# Tuning a minibinder against a META domain protein

The target, a META domain-containing protein from Falsigemmobacter: MLRPFLPAALLLTLALPGFAQTAPTAAPQAPAAPAAFGQTLSGAEWKVTRLTALSRIEGEAPGISFGKDARVSGSSGCNRYMGGYSQDGQSLTFTELAGTMMACPPQRMELEQQMLGALGQVKGFLITPGGALELYGDTGLLLRAER

The starting binder, 94 residues long: SKYLTLEEFEEFLRELQIIYIKNQKGNPKFKEDFEAFLKKYEKKMKEKSGEGAFDKEMEELLKKVGIDLKKGMSKEQFNKLLKELGKLYKKFKQ

Predicted complex (target, then binder):
Amino acid sequence: MLRPFLPAALLLTLALPGFAQTAPTAAPQAPAAPAAFGQTLSGAEWKVTRLTALSRIEGEAPGISFGKDARVSGSSGCNRYMGGYSQDGQSLTFTELAGTMMACPPQRMELEQQMLGALGQVKGFLITPGGALELYGDTGLLLRAER
Amino acid sequence: SKYLTLEEFEEFLRELQIIYIKNQKGNPKFKEDFEAFLKKYEKKMKEKSGEGAFDKEMEELLKKVGIDLKKGMSKEQFNKLLKELGKLYKKFKQ
């Protein structure tokens, strides 16, 4: 039995059953996991602050913008990319990622390779209580981003 | 504080997310991994607070979510677990 996590009070969750079934809503489309920590994938662009495969990101950071139409886009560090994403709760996958094919200096091309490689491995995400986006694959944390 | 700091709670959530992803891949050691994870944080909380209310609160939370370690953790259960952990942490950081 594990007992070290101390609550200040009993949690009383007053659930309002039936809310999702009775109201066709056009507003905040998919409220995926936003209730846990107050943020959603969509909104302002996420700027990547860490790629696990790299010791650091120098220069302009890659970006990730989640569209409400299940489209994703951003800078890879060298090229622009776009594609689709699928979210179900905390599960996340990117699909059909494609981008421009411009040549860049070797460091920017390496950043692009690691960025797009990480996106291709994503299986889930967490938006932390601190407001950071963390993307996860089978090996663990793939990248961290902030907005 | 006698509770997890923001950084410690984020580490807790990161470890939990990794356990969940491995479970989705069919981890035969899910029960052992999850129990070891809980025991690690039980020990950490006991060292910080001196008494272990973590076990009681975590046990009640797991019952509320409906997790059966022999069956693994479904996507729905994981989402509910995260939601309940967020509520609990928000109450404690005050």
């Amino acid at each position: 039995m594990l007992r070290p996590f101390l609550p200040a009070a009993l949690l009383l969750t007053l659930a309002l059953p039936g809310f999702a079934q009775t109201a066709p809503t056009a507003a905040p489309q998919a409220p995926a996991a936003p209730a846990a920590f107050g943020q959603t994938l969509s909104g302002a662009e996420w700027k990547v602050t860490r790629l696990t495969a790299l010791s650091r990101i120098e220069g302009e950071a890659p970006g990730i913008s989640f569209g409400k139409d299940a489209r994703v886009s951003g800078s890879s560090g060298c090229n622009r990319y776009m594609g689709g994403y699928s979210q179900d709760g905390q599960s996340l996958t990117f699909t059909e990622l494609a981008g421009t094919m411009m040549a860049c200096p070797p460091q920017r091309m390496e950043l692009e390779q690691q960025m797009l490689g990480a996106l291709g491995q994503v299986k889930g995400f967490l938006i932390t209580p601190g407001g950071a986006l963390e993307l996860y694959g089978d090996t663990g944390l793939l990248l961290r981003a902030e907005r | 504080s006698k509770y997890l700091t923001l950084e410690e709670f984020e580490e807790f959530l990161r470890e939990l997310q990794i356990i969940y992803i491995k479970n989705q891949k069919g981890n035969p050691k899910f029960k052992e991994d999850f129990e070891a994870f809980l025991k690690k944080y039980e020990k950490k909380m006991k060292e910080k607070s001196g008494e272990g209310a973590f076990d009681k609160e975590m046990e009640e939370l797991l019952k509320k979510v409906g997790i059966d370690l022999k069956k693994g953790m479904s996507k729905e259960q994981f989402n509910k677990l995260l939601k309940e952990l967020g509520k609990l942490y928000k109450k404690f950081k005050q």

The binder met a patch of target strands and loops with two helices. Helix 1 ran from the target's Pro129 and Phe37, over Leu126 and Tyr136, to Asp138. Helix 4 lay against the target's Asp88, Gly89 and Gln90.

Every structure here was computed, as was every verdict on whether binding rose, fell or held; nothing was measured. Each step was made on, and compared with, the best design so far, called the parent. Mutations always refer to the binder.

## Step 1: K87R

Lys87, on helix 4, had no lasting contact with the target. Carrying K87R, the modelled complex appeared about as stable as the parent's, and the mutation was not kept.

The binder moved somewhat, but arginine found no steady partner either. Exchanging positive side chains away from the contact surface probably changed little.

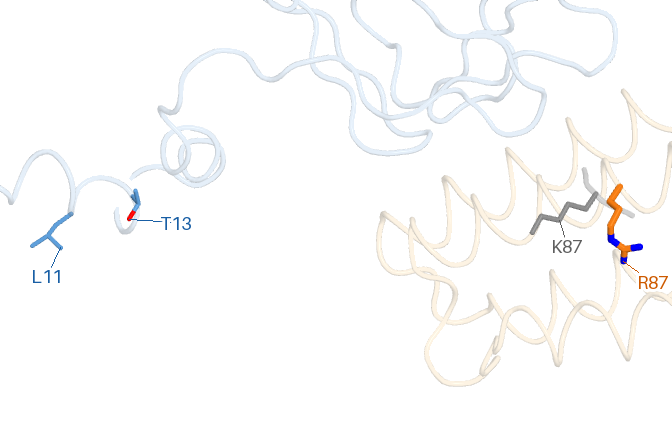
K87R with the target's Leu11 and Thr13; close-ups show the old side chain in gray, the new one in orange and target residues in blue. The close-ups each come from a single predicted structure, whose polar contacts are dashed; only those that persist from model to model count as bonds in the text.

## Step 2: R14W

Arg14, on helix 1, formed a salt bridge with the target's Glu134 and rested on Tyr136, though it also lay near the like-charged Arg144. With R14W, predicted binding suffered badly, and the parent stayed.

The variant could not be placed on the target reliably. Tryptophan cannot form the salt bridge, and its rigid rings may have fitted poorly where a flexible chain had been.

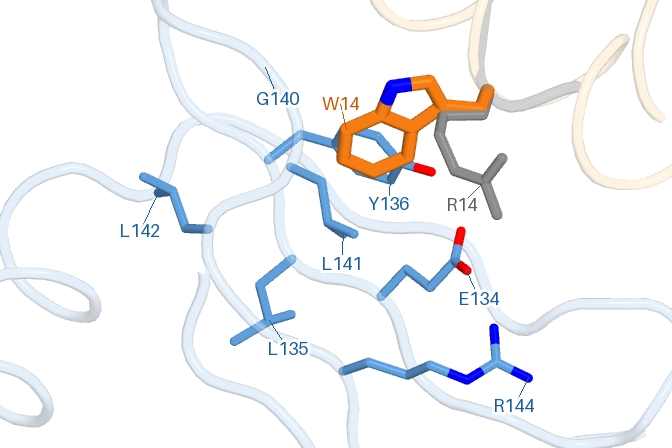
R14W, overlaid on the parent's pose, with the target's Glu134, Tyr136 and Arg144.

## Step 3: I21L and G86M

Ile21, on helix 1, leaned on the target's Tyr136, while Gly86, on helix 4, only grazed Ala36 and Phe37. When I21L and G86M were applied, the predicted hold on the target strengthened, giving a new parent.

Leu21 stayed against Tyr136, and Met86 reached the target's Phe37 and Pro129. The binder shifted, and its Phe9 left Phe37. Covering a nonpolar patch that glycine could hardly reach is a plausible source of the gain, although this step could not separate the two mutations.

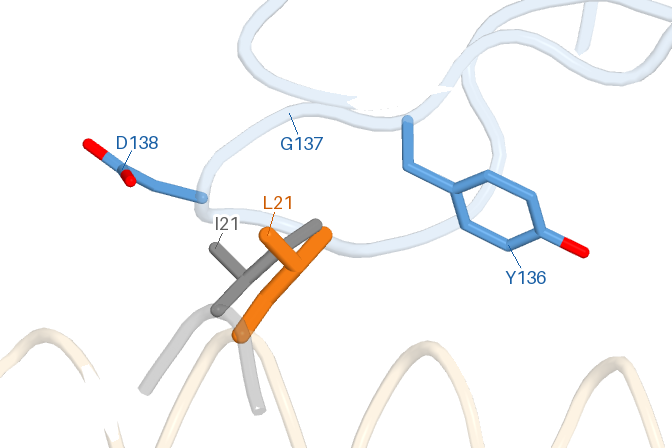
I21L with the target's Tyr136, Gly137 and Asp138.

## Step 4: L6W and E10S

Early in helix 1, Leu6 sat on the target's Pro129. Glu10 lay against Thr128 and Pro129, hydrogen-bonded to Thr128 and the Gly130 backbone, and paired with Arg144. The computed call on L6W with E10S was far worse, so both were dropped.

No dependable binding arrangement emerged. Serine is uncharged and probably too short for glutamate's bonds, and tryptophan may have crowded the loop. Either could have been responsible.

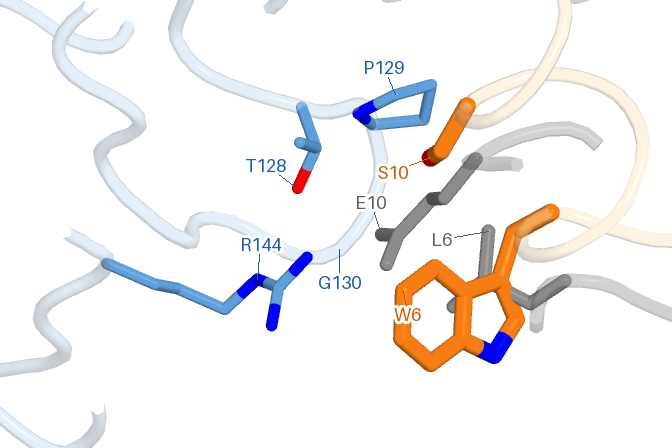
L6W and E10S with the target's Thr128, Pro129, Gly130 and Arg144.

## Step 5: K25H and M86W

Lys25, on helix 1, made a salt bridge with the target's Asp138, and Met86 covered Phe37 and Pro129. Carrying K25H and M86W, the complex was predicted to be about as stable as before, and the parent was retained.

In a shifted pose, His25 only brushed the target's Lys123 and Asp138, while Trp86 kept methionine's partners. Both changes may have been mild, or a gain at one position may have hidden a loss at the other.

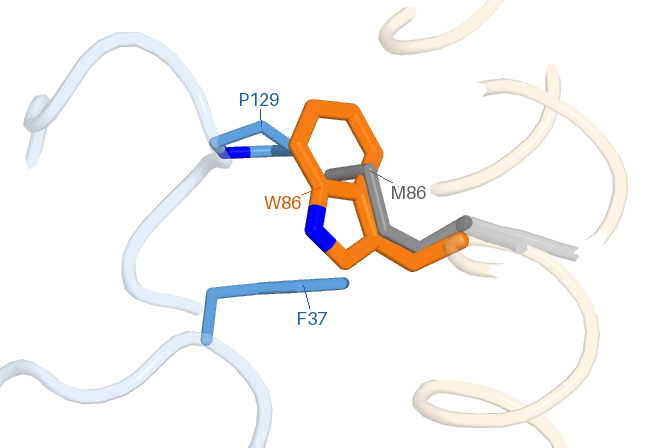
M86W with the target's Phe37 and Pro129.

## Step 6: Q17K and L21F

Gln17 and Leu21, a turn apart on helix 1, both pressed on the target's Tyr136. With Q17K and L21F, predicted binding fell sharply, and neither was kept.

The model gave no trustworthy pose to inspect. A charge beside the target's nonpolar Leu126 could have been costly, as could a bulky ring at position 21.

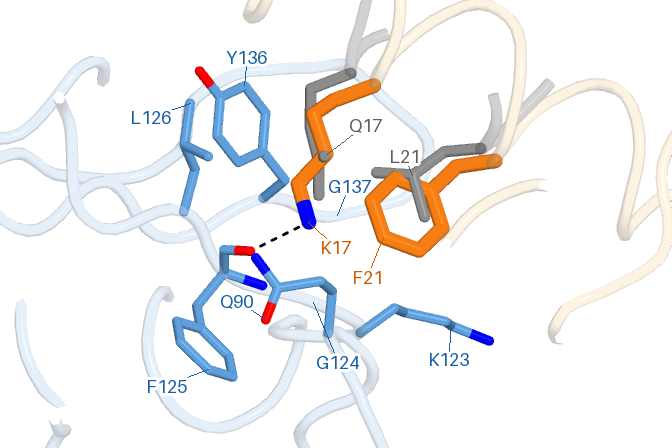
Q17K and L21F with the target's Lys123, Gly124, Phe125, Leu126 and Tyr136.

## Step 7: I18K and F78Y

Ile18, on helix 1, touched the target's Tyr136 and Gly140, and Phe78, on helix 4, lay on Gln90. When I18K and F78Y were applied, the modelled interaction weakened, leaving the parent in place.

The binder shifted, with Lys18 keeping Tyr136 but losing Gly140, and Tyr78 still on Gln90. Both mutations added polarity without a new polar bond to the target, which may explain the decline.

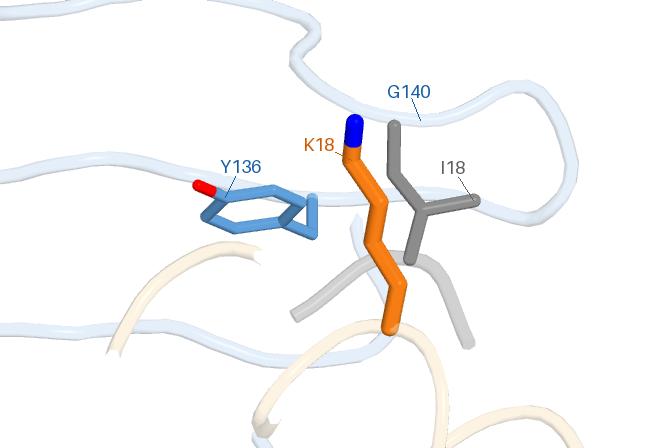
I18K with the target's Tyr136 and Gly140.

## Step 8: L21V

This step changed only Leu21, which rested on the target's Tyr136. The computed call on L21V was worse, and leucine stayed.

Valine, one carbon smaller, merely skimmed the target's Lys123, Gly124 and the stretch from Tyr136 to Asp138. It was probably too short to pack firmly. The accompanying shift also brought the binder's Lys25 near the like-charged Lys123.

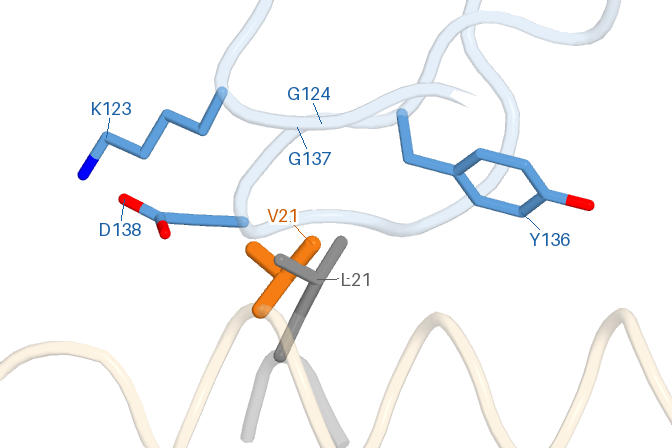
L21V with the target's Lys123, Gly124, Tyr136, Gly137 and Asp138.

## Step 9: L82V

Leu82, on helix 4, nestled against the target's Ala36, Phe37 and Gln90. Carrying L82V, the modelled complex appeared less stable than the parent's, so the mutation was discarded.

Valine lost those partners and made only glancing contact with the target's Leu126, suggesting that leucine's reach and shape mattered. In the shifted pose, the binder's Asp55 and Glu59 met the target's Arg3, evidently without making up the loss.

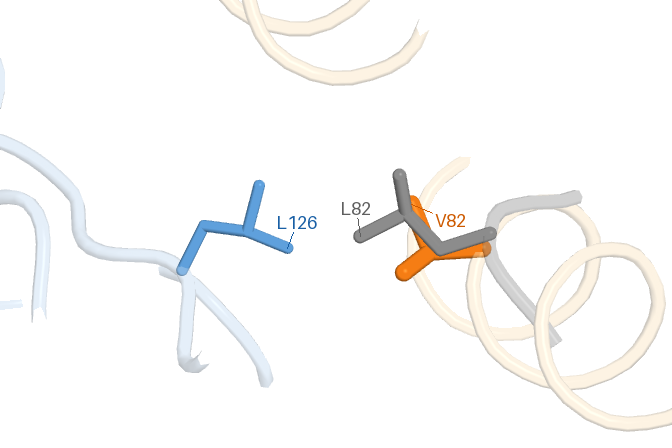
L82V with the target's Leu126, the parent overlaid on the new pose.

## Step 10: K75D

Lys75, on helix 4, formed a salt bridge with the target's Asp88. With K75D, predicted binding suffered, and lysine was retained.

Asp75 put one negative charge next to another, and the binder shifted. Turning an attraction into a repulsion was the likely cost.

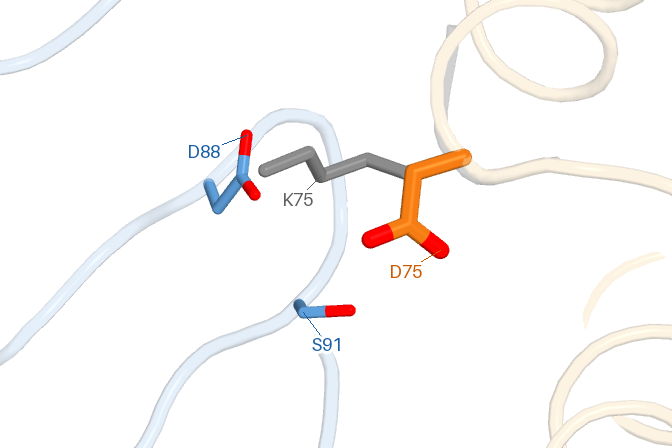
K75D with the target's Asp88 and Ser91, the parent overlaid on the new pose.

## Step 11: R14Y

Arg14 still lay along the target's Glu134 and Tyr136, pairing its charge with Glu134. When R14Y was applied, the predicted interaction weakened greatly, and the parent stood.

As with tryptophan, no reliable pose was found. Two uncharged aromatic replacements behaving alike suggested that arginine's charge, its flexible length or both were important.

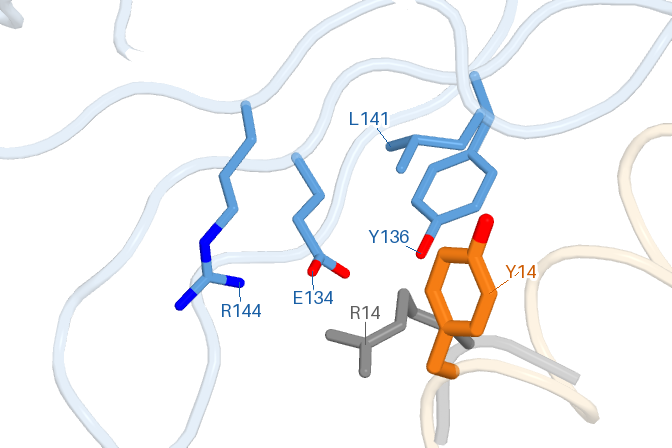
R14Y, overlaid on the parent's pose, with the target's Glu134, Tyr136 and Arg144.

## Step 12: Q17M

Gln17, in the middle of helix 1's binding face, touched the target's Tyr136. The computed call on Q17M was far better, and this design became the parent.

Methionine kept Tyr136 and also spread over the target's Gly124, Phe125 and Leu126. Similar to glutamine in length but nonpolar, it probably covered this strand without the cost of burying an amide. As the binder resettled, its Tyr20 gained a hydrogen bond to the target's Ser91.

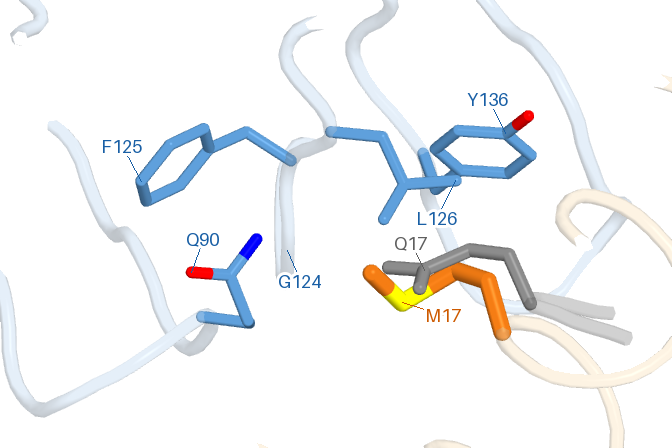
Q17M with the target's Gln90, Gly124, Phe125, Leu126 and Tyr136.

## Step 13: L21S

In the new parent, Leu21 lay against the target's Lys123 and Tyr136. Carrying L21S, the modelled complex appeared much less stable, and the mutation was set aside.

The pose moved, and serine scarcely reached the target's Tyr136, Gly137 and Asp138. Together with the valine result, this implied a need for enough nonpolar bulk here.

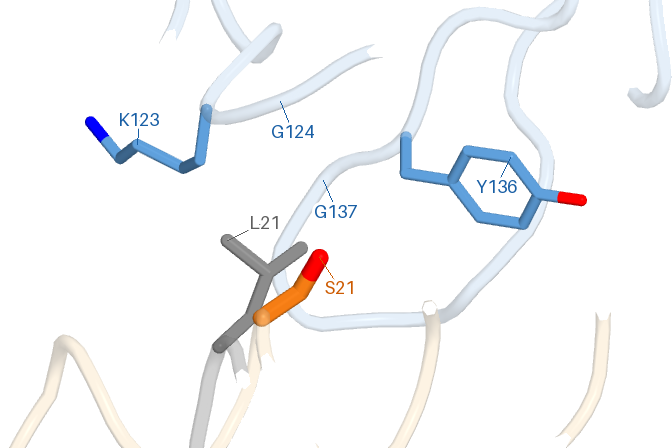
L21S with the target's Lys123, Gly124, Tyr136 and Gly137.

## Step 14: L21I

Leu21, still against the target's Lys123 and Tyr136, was returned to its starting identity. With L21I, predicted binding improved, making this the parent.

Isoleucine itself packed only against Lys123, but contacts appeared elsewhere. The binder's Leu13 met the target's Leu126, Tyr20 settled on Gln90, and Gln24 hydrogen-bonded to Ser91. The same bulk, branched differently, may have seated the helix better. This also hinted that G86M had driven the gain in step 3, though Met17 had since changed the surroundings.

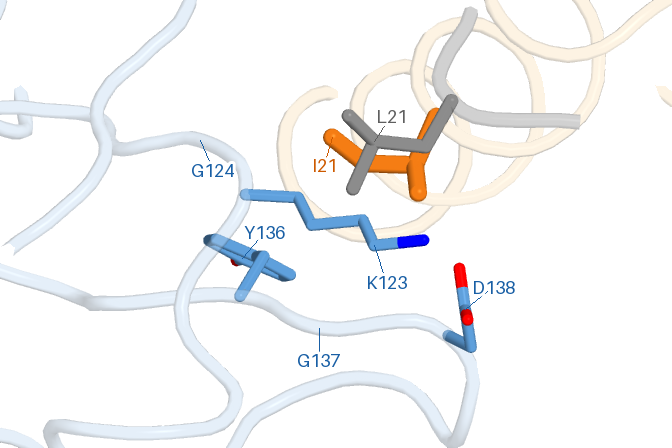
L21I with the target's Lys123, Gly124, Tyr136, Gly137 and Asp138.

## Step 15: M17F and K75E

Met17 covered the target's Gly124, Phe125, Leu126 and Tyr136, and Lys75 paired with Asp88. When M17F and K75E were applied, the modelled interaction weakened greatly, so neither was carried forward.

The binder adopted a different pose, in which Phe17 traded Leu126 for Gln90. Glu75 hydrogen-bonded to the backbone of the target's Gly89 and Gln90 but sat beside the negative Asp88. That repulsion echoed step 10, and the rigid ring may have added to the loss.

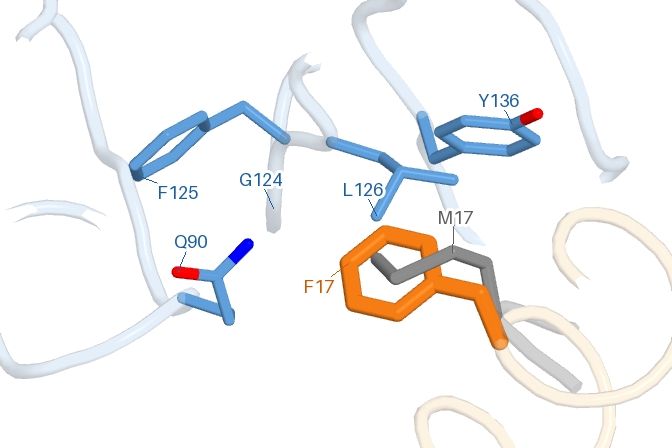
M17F with the target's Gln90, Gly124, Phe125, Leu126 and Tyr136, the parent overlaid on the new pose.

## Step 16: Y20V and I21V

On helix 1, Tyr20 rested on the target's Gln90 and hydrogen-bonded to Ser91, while Ile21 leaned on Lys123. The computed call on Y20V with I21V was far worse, and the parent remained.

Val20 had no steady partner, and Val21 touched the target's Gly137 instead. As the binder shifted, its Gln24 lost Ser91, Lys25 lost its salt bridge to Asp138, and Leu82 left Phe37. Shortening two neighbours probably unseated more than their own part of the interface.

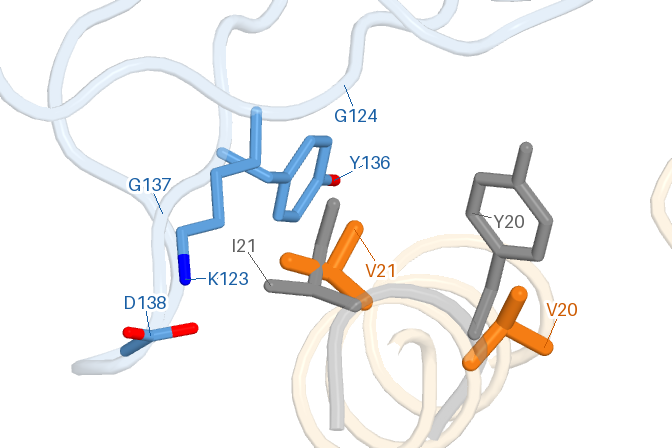
Y20V and I21V with the target's Lys123, Gly124, Tyr136, Gly137 and Asp138, the parent overlaid on the new pose.

## Step 17: M17S and L82M

Met17 spanned the target's Gly124 to Leu126 and Tyr136, and Leu82 sat against Ala36, Phe37 and Gln90. Carrying M17S and L82M, the modelled complex appeared far less stable, and both were dropped.

The binder docked differently. Ser17 kept only Tyr136, and Met82 just grazed Gln90 and Leu126. Serine was presumably too small to cover the strand, while methionine may have lacked leucine's fit; their shares of the loss were unresolved.

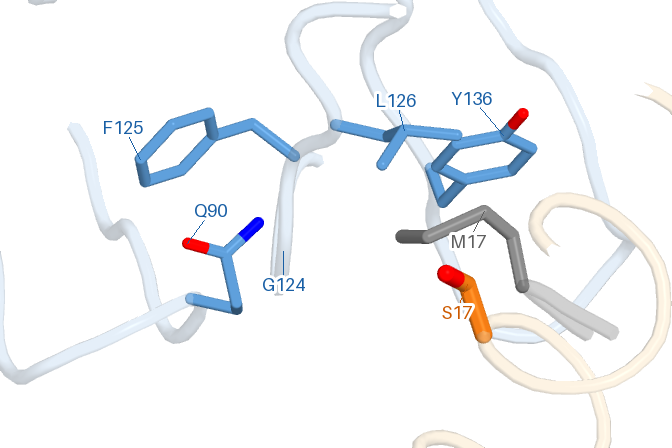
M17S with the target's Gln90, Gly124, Phe125, Leu126 and Tyr136.

## Step 18: Q24L and K75Y

Gln24, on helix 1, hydrogen-bonded to the target's Ser91, and Lys75 paired with Asp88. With Q24L and K75Y, predicted binding suffered badly, and the parent was kept.

Leu24 only brushed the target's Ala23, Ser91 and Lys123, while Tyr75 lay on Pro24 and Asp88 with no charge to offer. In the shifted pose, Met17 gained the target's Gln90, but it and Leu13 both lost Leu126. Removing two polar anchors may have let the nonpolar centre slip.

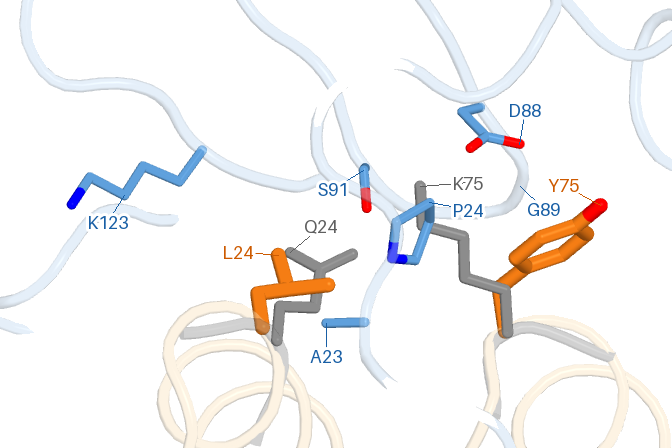
Q24L and K75Y with the target's Ala23, Pro24, Asp88, Ser91 and Lys123, the parent overlaid on the new pose.

## The resulting design

The best design came from step 14 and differed from the start only by Q17M and G86M. Its interface was modelled with confidence, and it was predicted to bind far better than the starting binder.

Its sequence: SKYLTLEEFEEFLRELMIIYIKNQKGNPKFKEDFEAFLKKYEKKMKEKSGEGAFDKEMEELLKKVGIDLKKGMSKEQFNKLLKELMKLYKKFKQ

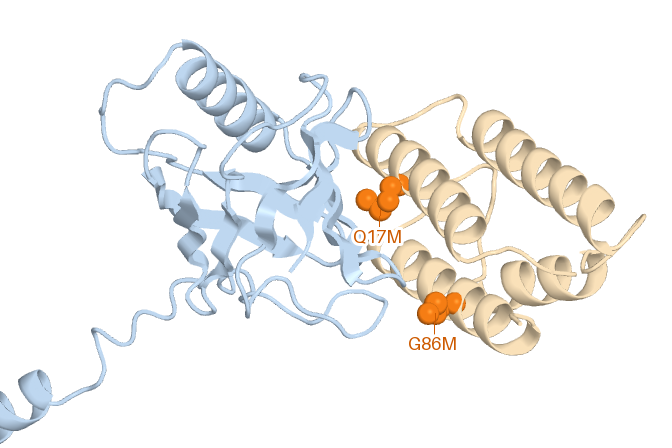
The whole final complex, with the target in pale blue, the binder in pale orange and the side chains that differ from the start as orange spheres.

## What this target wants from a binder

The predictions favored a nonpolar centre of well-fitted side chains. Methionine at binder position 17, over the target's Gly124 to Leu126 and Tyr136, gave the largest predicted gain. Position 21 did best with isoleucine, and position 82 with leucine against Ala36, Phe37 and Gln90. Position 86 seemed to suit a large nonpolar residue over Phe37 and Pro129, although it was never changed alone.

Around that centre, the predictions favored complementary charges: the binder's Arg14 with the target's Glu134, and Lys75 with Asp88. Changes made only in pairs gave weaker support for keeping Leu6 and Glu10 at the target's Pro129 loop, Ile18 on Tyr136, Phe78 on Gln90, and Tyr20 and Gln24 bonded to Ser91.

They argued against aromatic rings at position 14, a negative charge at 75, and smaller side chains at 21 or 82. Lysine, phenylalanine and serine at 17 also appeared only in designs predicted to bind far worse, though each came with a second mutation.